# Changing a nanobody against a cupin domain

The target was a cupin type-2 domain-containing protein. Its site comprised a largely hydrophobic stretch of β-strands, flanked by loops carrying both greasy and charged side chains.

Target sequence: MSAASALPSPESTTPPQILLGHKFAPAYSYPSPNVPGKSLVALVVDYEPGAKTPPHRHGSTFVVAYVLSGAVRSQVNDEEVKVYHAGESWSEAPGVYHNVSENASATEPAKFIATFLVDSDYKELVTFDCEACKIAKDVLSVEGKKNQLEG

Starting nanobody: QVQLQESGGGLVQAGGSLRLSCAKSGRSLFLLLMGWFRQAPGKEREFVAAILVLFGITNYADSVKGRFTILRDKGMNTAYLQMNSLEPEDTAVYYCAAARGFDSTTFKAEFWGQGTQVTVSS

A model of the two together, with the target as the first chain:
């Protein structure tokens, strides 16, 4: 049974346009033995040139991001917008608003790893604000012809 | 390796409801993308619904929008498809599908369940 032959065309299965130019992959997930009930969960994020994540929150989750290659532009709350290069990092305290998260280059890809200190029973790592949700839903409607986390 | 198992299919009258479940088992990193496809006799497998699990972003085929809802369980081991206002045209084998990663250019399922039959009688 070929997965490729069984799937609809890309246009009928196009992922939400809100995350256009993104690839995400799980990096790791570990329960924390010294902080019961918490886990460290990580995603590797690839940004194509010009890719942006809409403004979002991580709820009660503490996030550390570390740039692997290229350059990422980031702003937490109303702090200064900064560009982070490979080897540089930023953090996002519980409850903060991540206003800007984008590839800083229009021509080169960027890659970073985001590590989340999160409740082990988490459902989400990213929550978009209501305005971004509306935009995503509208885009998704136009395109709408479309394990493991393991313990 | 990841294994997906569907349950909850069956026979239902038109206008009725069913909830399908897809449980993940086996060793792997967590799944970022889970979804449902269906195949009616003599037709090609078609997309029904998908969820980007950690982001809560969903997408639905136009034919089911407003009637079907994709949901997830805590710990990302189970996805559900709540199917309301069922029509005879919804009769199909429903397949759970999943992928470890997300690529914004295409949905490419890495894992498939074996399918569960849904039959909607008029």
């Amino acid at each position: 049974m070929s997965a490729a032959s069984a799937l609809p065309s890309p246009e009928s299965t196009t992922p939400p346009q809100i995350l256009l130019g993104h690839k995400f992959a799980p990096a790791y997930s570990y329960p924390s033995p010294n902080v019961p009930g918490k886990s460290l969960v990580a995603l590797v994020v690839d940004y194509e040139p010009g890719a942006k994540t809409p403004p979002h929150r991580h709820g009660s989750t503490f996030v550390v991001a570390y740039v692997l290659s290229g350059a990422v532009r980031s702003q937490v709350n109303d702090e200064e917008v900064k560009v982070y290069h490979a080897g540089e990092s930023w953090s996002e305290a519980p409850g903060v608003y991540h206003n800007v998260s984008e590839n800083a280059s229009a021509t080169e890809p960027a890659k970073f790893i985001a590590t989340f200190l999160v409740d082990s029973d988490y459902k989400e790592l990213v929550t978009f604000d209501c305005e971004a949700c509306k935009i995503a839903k509208d885009v998704l409607s136009v395109e709408g012809k479309k394990n493991q986390l393991e313990g | 390796q990841v294994q997906l198992q569907e349950s909850g299919g069956g026979l239902v009258q038109a206008g009725g409801s069913l909830r399908l479940s897809c449980a993940k088992s086996g060793r792997s990193l967590f799944l970022l993308l889970m979804g449902w496809f269906r195949q009616a006799p003599g037709k090609e497998r078609e997309f029904v619904a998908a969820i980007l699990v950690l982001f809560g972003i969903t997408n639905y085929a136009d034919s089911v929008k407003g009637r079907f809802t994709i949901l997830r369980d805590k710990g990302m081991n189970t996805a559900y498809l709540q199917m309301n206002s069922l029509e005879p045209e919804d009769t199909a084998v429903y397949y759970c599908a999943a992928a470890r990663g997300f690529d914004s250019t295409t949905f490419k399922a890495e894992f498939w369940g074996q399918g569960t039959q849904v039959t909607v009688s008029s």

Both chains are numbered sequentially, without an antibody numbering scheme. All structures and outcomes here came from computation, and none from experiment.

Initially, the nanobody's CDR1 lay over target Pro26 and Leu43. CDR2 made backbone hydrogen bonds to target Leu125 and Val126, and CDR3 to target Gly21, His22 and Phe24. Each mutant was compared with its parent, the best design up to then.

## Histidine at 32

With histidine in place of Leu32, the first mutant ranked far worse. The CDR1 leucine had nestled against target Phe24, Ala25, Pro26 and Leu43, whereas the mutant could not be placed reliably. A polar ring probably suited this greasy patch poorly.

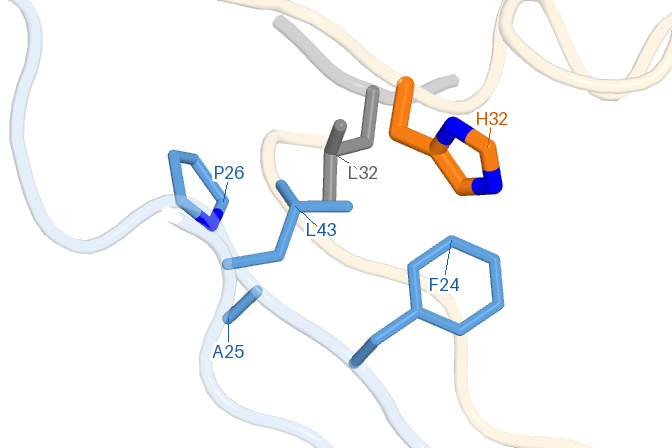
Histidine in place of Leu32 near target Phe24, Pro26 and Leu43, with the old side chain gray, the new orange and target residues blue. In every panel, a dashed line is a polar contact in that particular model; the text counts only contacts that most of the models share.

## Tryptophan at 104

Tryptophan in place of Ser104 ranked worse. The CDR3 serine had touched target Leu20 and hydrogen-bonded to the backbone of Gly21 and His22. Tryptophan reached target Leu19, His22 and Phe24 but lost those bonds as the pose shifted, suggesting that bulk could not replace them.

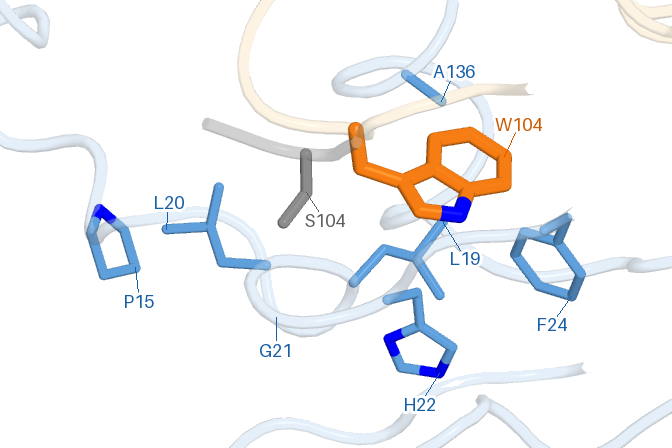
Tryptophan in place of Ser104, with target Leu19 through His22 and Phe24.

## Alanine at 53, asparagine at 103, glutamate at 106

Alanine in place of Val53, asparagine in place of Asp103 and glutamate in place of Thr106 left the ranking about level. Positions 53 and 106 lost only glancing contacts, and Asn103 still rested against target Lys23. The parent stayed.

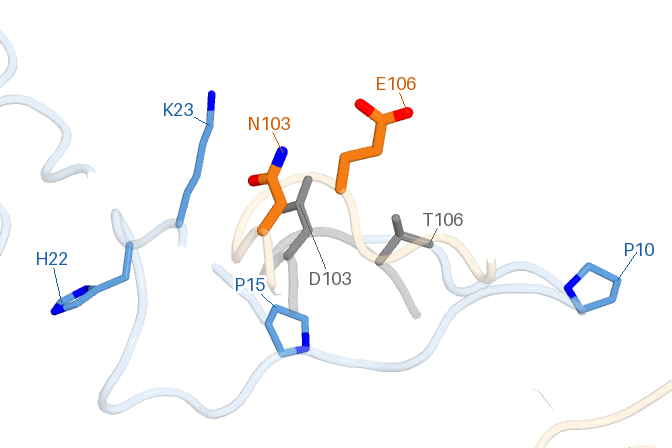
The changes to Asn103 and Glu106, with target Pro15, His22 and Lys23.

## Proline at 32, tyrosine at 54 and 103, tryptophan at 102

A mutant with proline in place of Leu32, tyrosine in place of both Leu54 and Asp103, and tryptophan in place of Phe102 ranked far worse. No dependable pose emerged. Losing Leu32 again was a plausible cause, though four changes prevented firm attribution.

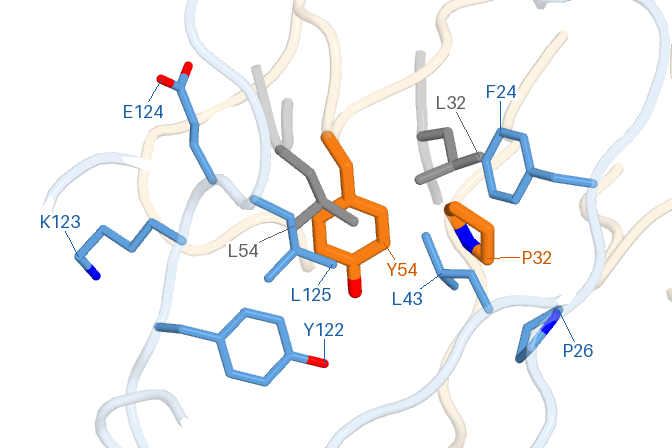
The changes to Tyr54 and Pro32, with target Phe24, Pro26, Leu43 and Leu125.

## Glutamate at 101

Glutamate in place of Gly101 ranked better and became the parent. The CDR3 glycine had only grazed target Phe24, Ala25 and Pro26, while glutamate settled against Ala25. That added packing may have helped, but no salt bridge explained the gain, and binder Leu29 lost target Pro26.

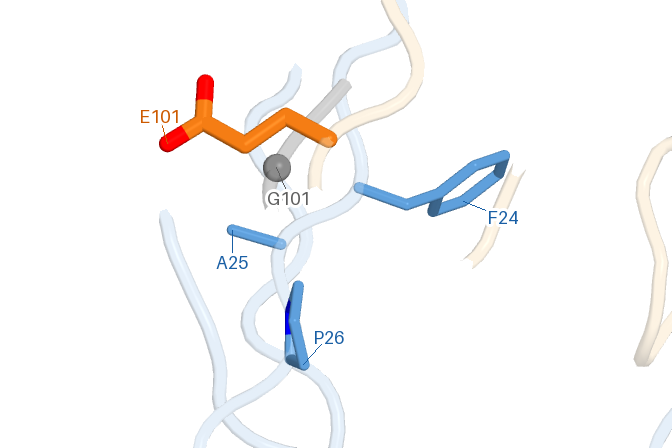
Glutamate in place of Gly101, with target Phe24, Ala25 and Pro26.

## Tyrosine at 54 and 55, alanine at 56, glycine at 100

The ranking was worse with tyrosine in place of Leu54 and Phe55, alanine in place of Gly56 and glycine in place of Arg100. Tyr54 kept its backbone bonds but lost target Tyr122, Tyr55 traded target Leu43 for Leu19, and Ala56 remained peripheral. Gly100 merely brushed target Pro26. Thinner packing may have been the cost.

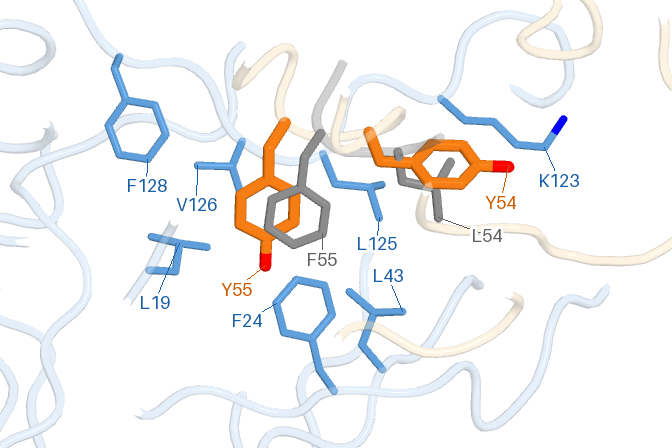
The changes to Tyr54 and Tyr55, with target Phe24, Leu43, Leu125 and Phe128.

## Methionine at 30, tyrosine at 54, tryptophan at 102

Methionine in place of Phe30, tyrosine in place of Leu54 and tryptophan in place of Phe102 ranked better, and all were carried forward. Met30 exchanged target Leu43 for Ser29. Tyr54 lay against target Lys123 and Leu125, losing the bond to Val126. The larger ring of Trp102 added target Pro16, Leu19 and His22 to Phe24, although its contribution was not isolated.

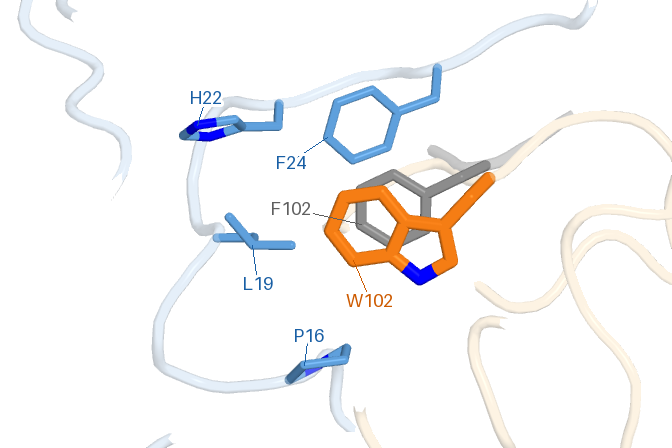
Tryptophan in place of Phe102, with the old binder overlaid on the new pose, near target Pro16, Leu19, His22 and Phe24.

## Histidine at 54, tyrosine at 56, leucine at 101

Combining histidine in place of Tyr54, tyrosine in place of Gly56 and leucine in place of Glu101 ranked far worse. His54 gained a hydrogen bond to target Tyr122, Tyr56 made only fleeting contact, and Leu101 still met target Ala25. Binder Arg72 lost its salt bridge to target Glu124, perhaps part of the penalty.

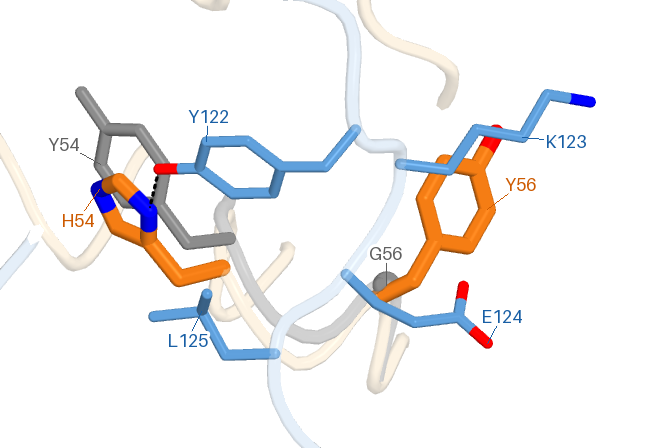
The changes to His54 and Tyr56, with the old binder overlaid on the new pose, near target Tyr122 through Leu125.

## Valine at 57

Valine in place of Ile57 ranked about the same and was not adopted here. The shorter CDR2 side chain kept target Phe128 and swapped Leu19 for Pro16 and Ile18, apparently an even hydrophobic trade.

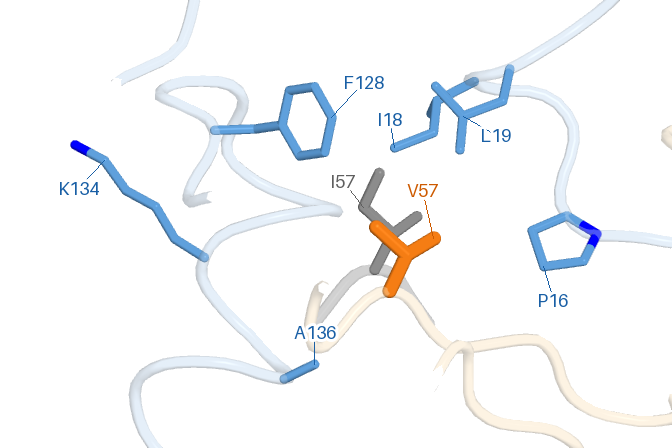
Valine in place of Ile57, with target Pro16, Ile18, Leu19 and Phe128.

## Glutamate at 33, leucine at 53, valine at 57, arginine at 105

With glutamate in place of Leu33, leucine in place of Val53, valine in place of Ile57 and arginine in place of Thr105, the mutant ranked better and became the parent. Positions 33 and 53 had no lasting target contact before or after, and Val57 met target Ile18 and Phe128. Thr105 had skimmed target Ser12, whereas arginine formed a salt bridge with target Glu48. Since Val57 alone had been neutral, this bridge was the likeliest explanation, though untested separately.

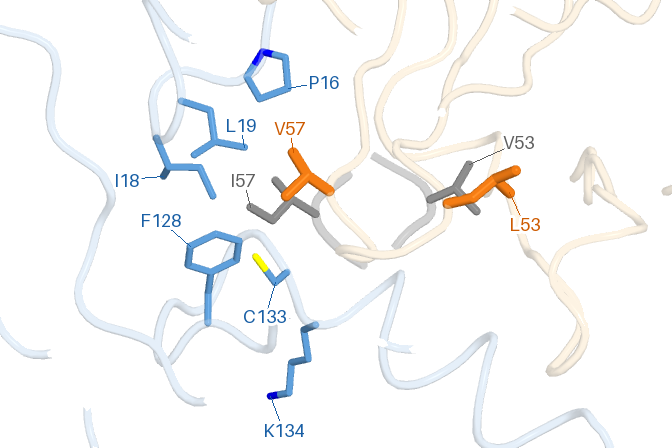
The changes to Val57 and Leu53, with target Ile18, Leu19 and Phe128.

## Isoleucine at 54, tyrosine at 102, glycine at 104

Isoleucine in place of Tyr54, tyrosine in place of Trp102 and glycine in place of Ser104 together ranked worse. Ile54 traded target Lys123 for Leu43 and Tyr122, and Tyr102 lost target His22. Gly104 kept its backbone bond to His22 but gave up target Leu20 and the bond to Gly21.

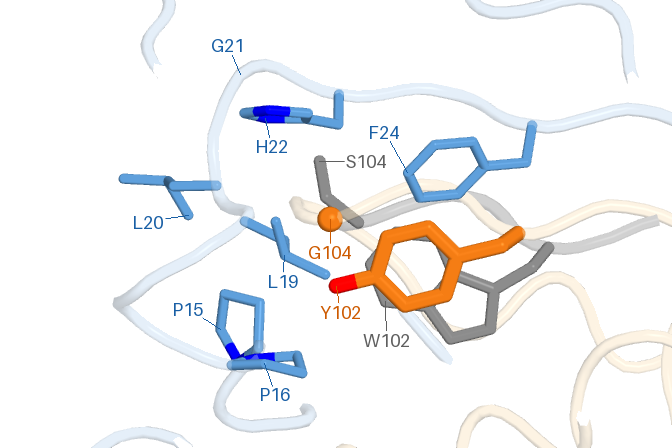
The changes to Tyr102 and Gly104, with target Leu19 through His22 and Phe24.

## Tyrosine at 102

Alone, tyrosine in place of Trp102 ranked level with the parent, which was retained. It lost target His22 but preserved Leu19, Phe24 and the backbone bond. The preceding loss therefore probably involved position 54 or 104.

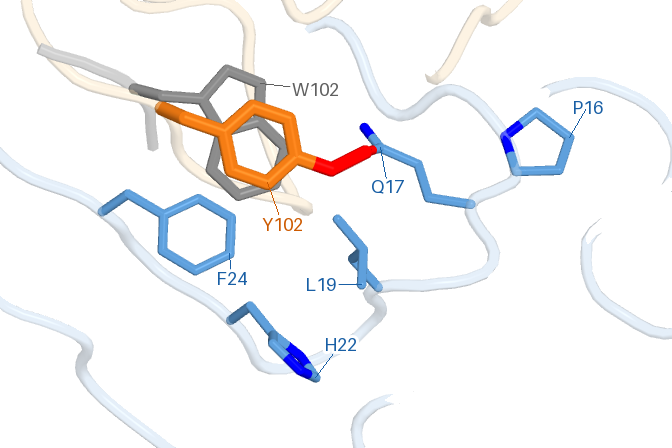
Tyrosine in place of Trp102, with target Leu19, His22 and Phe24.

## Leucine at 30, tyrosine at 55 and 104, arginine at 103

Leucine in place of Met30, tyrosine in place of Phe55 and Ser104, and arginine in place of Asp103 ranked far worse. The modelled pose was too uncertain to read. The parent's Asp103 had formed a salt bridge with target Lys23, which arginine would be expected to repel, and bulk at 104 had fared poorly before.

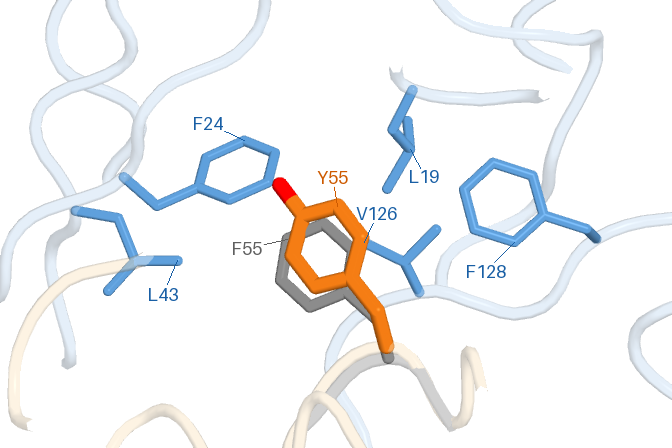
Tyrosine in place of Phe55, overlaid on the parent's pose, near target Phe24, Leu43, Val126 and Phe128.

## Arginine at 52, alanine at 54, aspartate at 59, histidine at 105

The mutant carrying arginine in place of Leu52, alanine in place of Tyr54, aspartate in place of Asn59 and histidine in place of Arg105 ranked far worse. Arg52 lost target Phe24, Ala54 lost target Lys123, and His105 held target Glu48 by a hydrogen bond instead of a salt bridge. Asp59's new contact with target Pro16 apparently could not compensate.

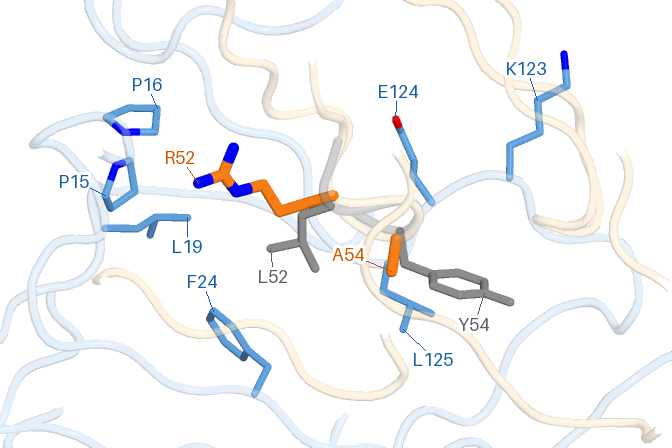
The changes to Ala54 and Arg52, with target Phe24, Lys123 and Leu125.

## Tyrosine at 55, arginine at 101, glutamine at 105

Tyrosine in place of Phe55, arginine in place of Glu101 and glutamine in place of Arg105 ranked worse. Tyr55 kept its hydrophobic neighbours and added target Leu19, while Arg101 still touched target Ala25. The clearest loss was the salt bridge from position 105 to target Glu48.

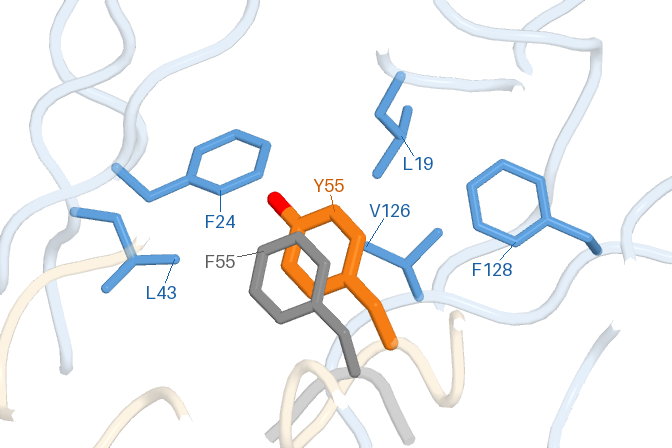
Tyrosine in place of Phe55, with target Leu19, Phe24, Leu43, Val126 and Phe128.

## The resulting design

The best design carried Met30, Glu33, Leu53, Tyr54, Val57, Glu101, Trp102 and Arg105. It ranked far better than the start, with a confidently predicted interface.

Final nanobody: QVQLQESGGGLVQAGGSLRLSCAKSGRSLMLLEMGWFRQAPGKEREFVAAILLYFGVTNYADSVKGRFTILRDKGMNTAYLQMNSLEPEDTAVYYCAAAREWDSRTFKAEFWGQGTQVTVSS

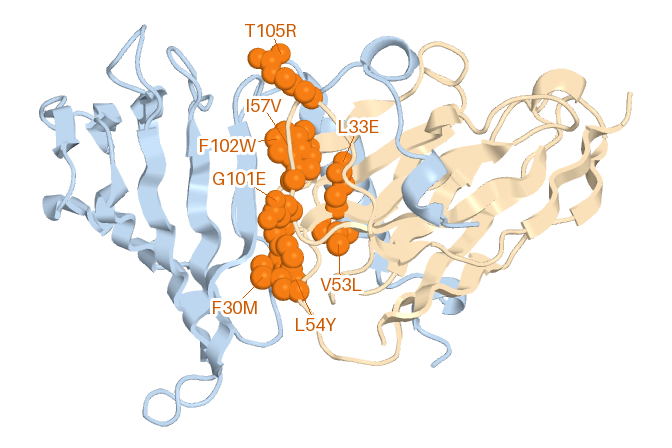
The final complex, with the target pale blue, the binder pale orange and the changed side chains as orange spheres.

## What this target wants

The predictions favored hydrophobic cover over target Phe24, Pro26, Leu43 and Phe128, supplied by binder Met30, Leu32, Leu52, Phe55 and a branched residue at 57. In CDR2, Tyr54 lay against target Leu125 and bonded to its backbone. In CDR3, they favored glutamate over glycine at 101, an aromatic ring at 102 against target Leu19 and Phe24, and serine at 104 bonding to the target backbone. Around the edge, binder Arg105, Asp103 and Arg72 paired with target Glu48, Lys23 and Glu124, respectively.

The clearest things to avoid were histidine at 32 and tryptophan at 104, each unfavorable alone. Tyrosine at 55, replacing Glu101 or Arg105, and a positive charge at 103 also accompanied worse rankings, but only alongside other changes.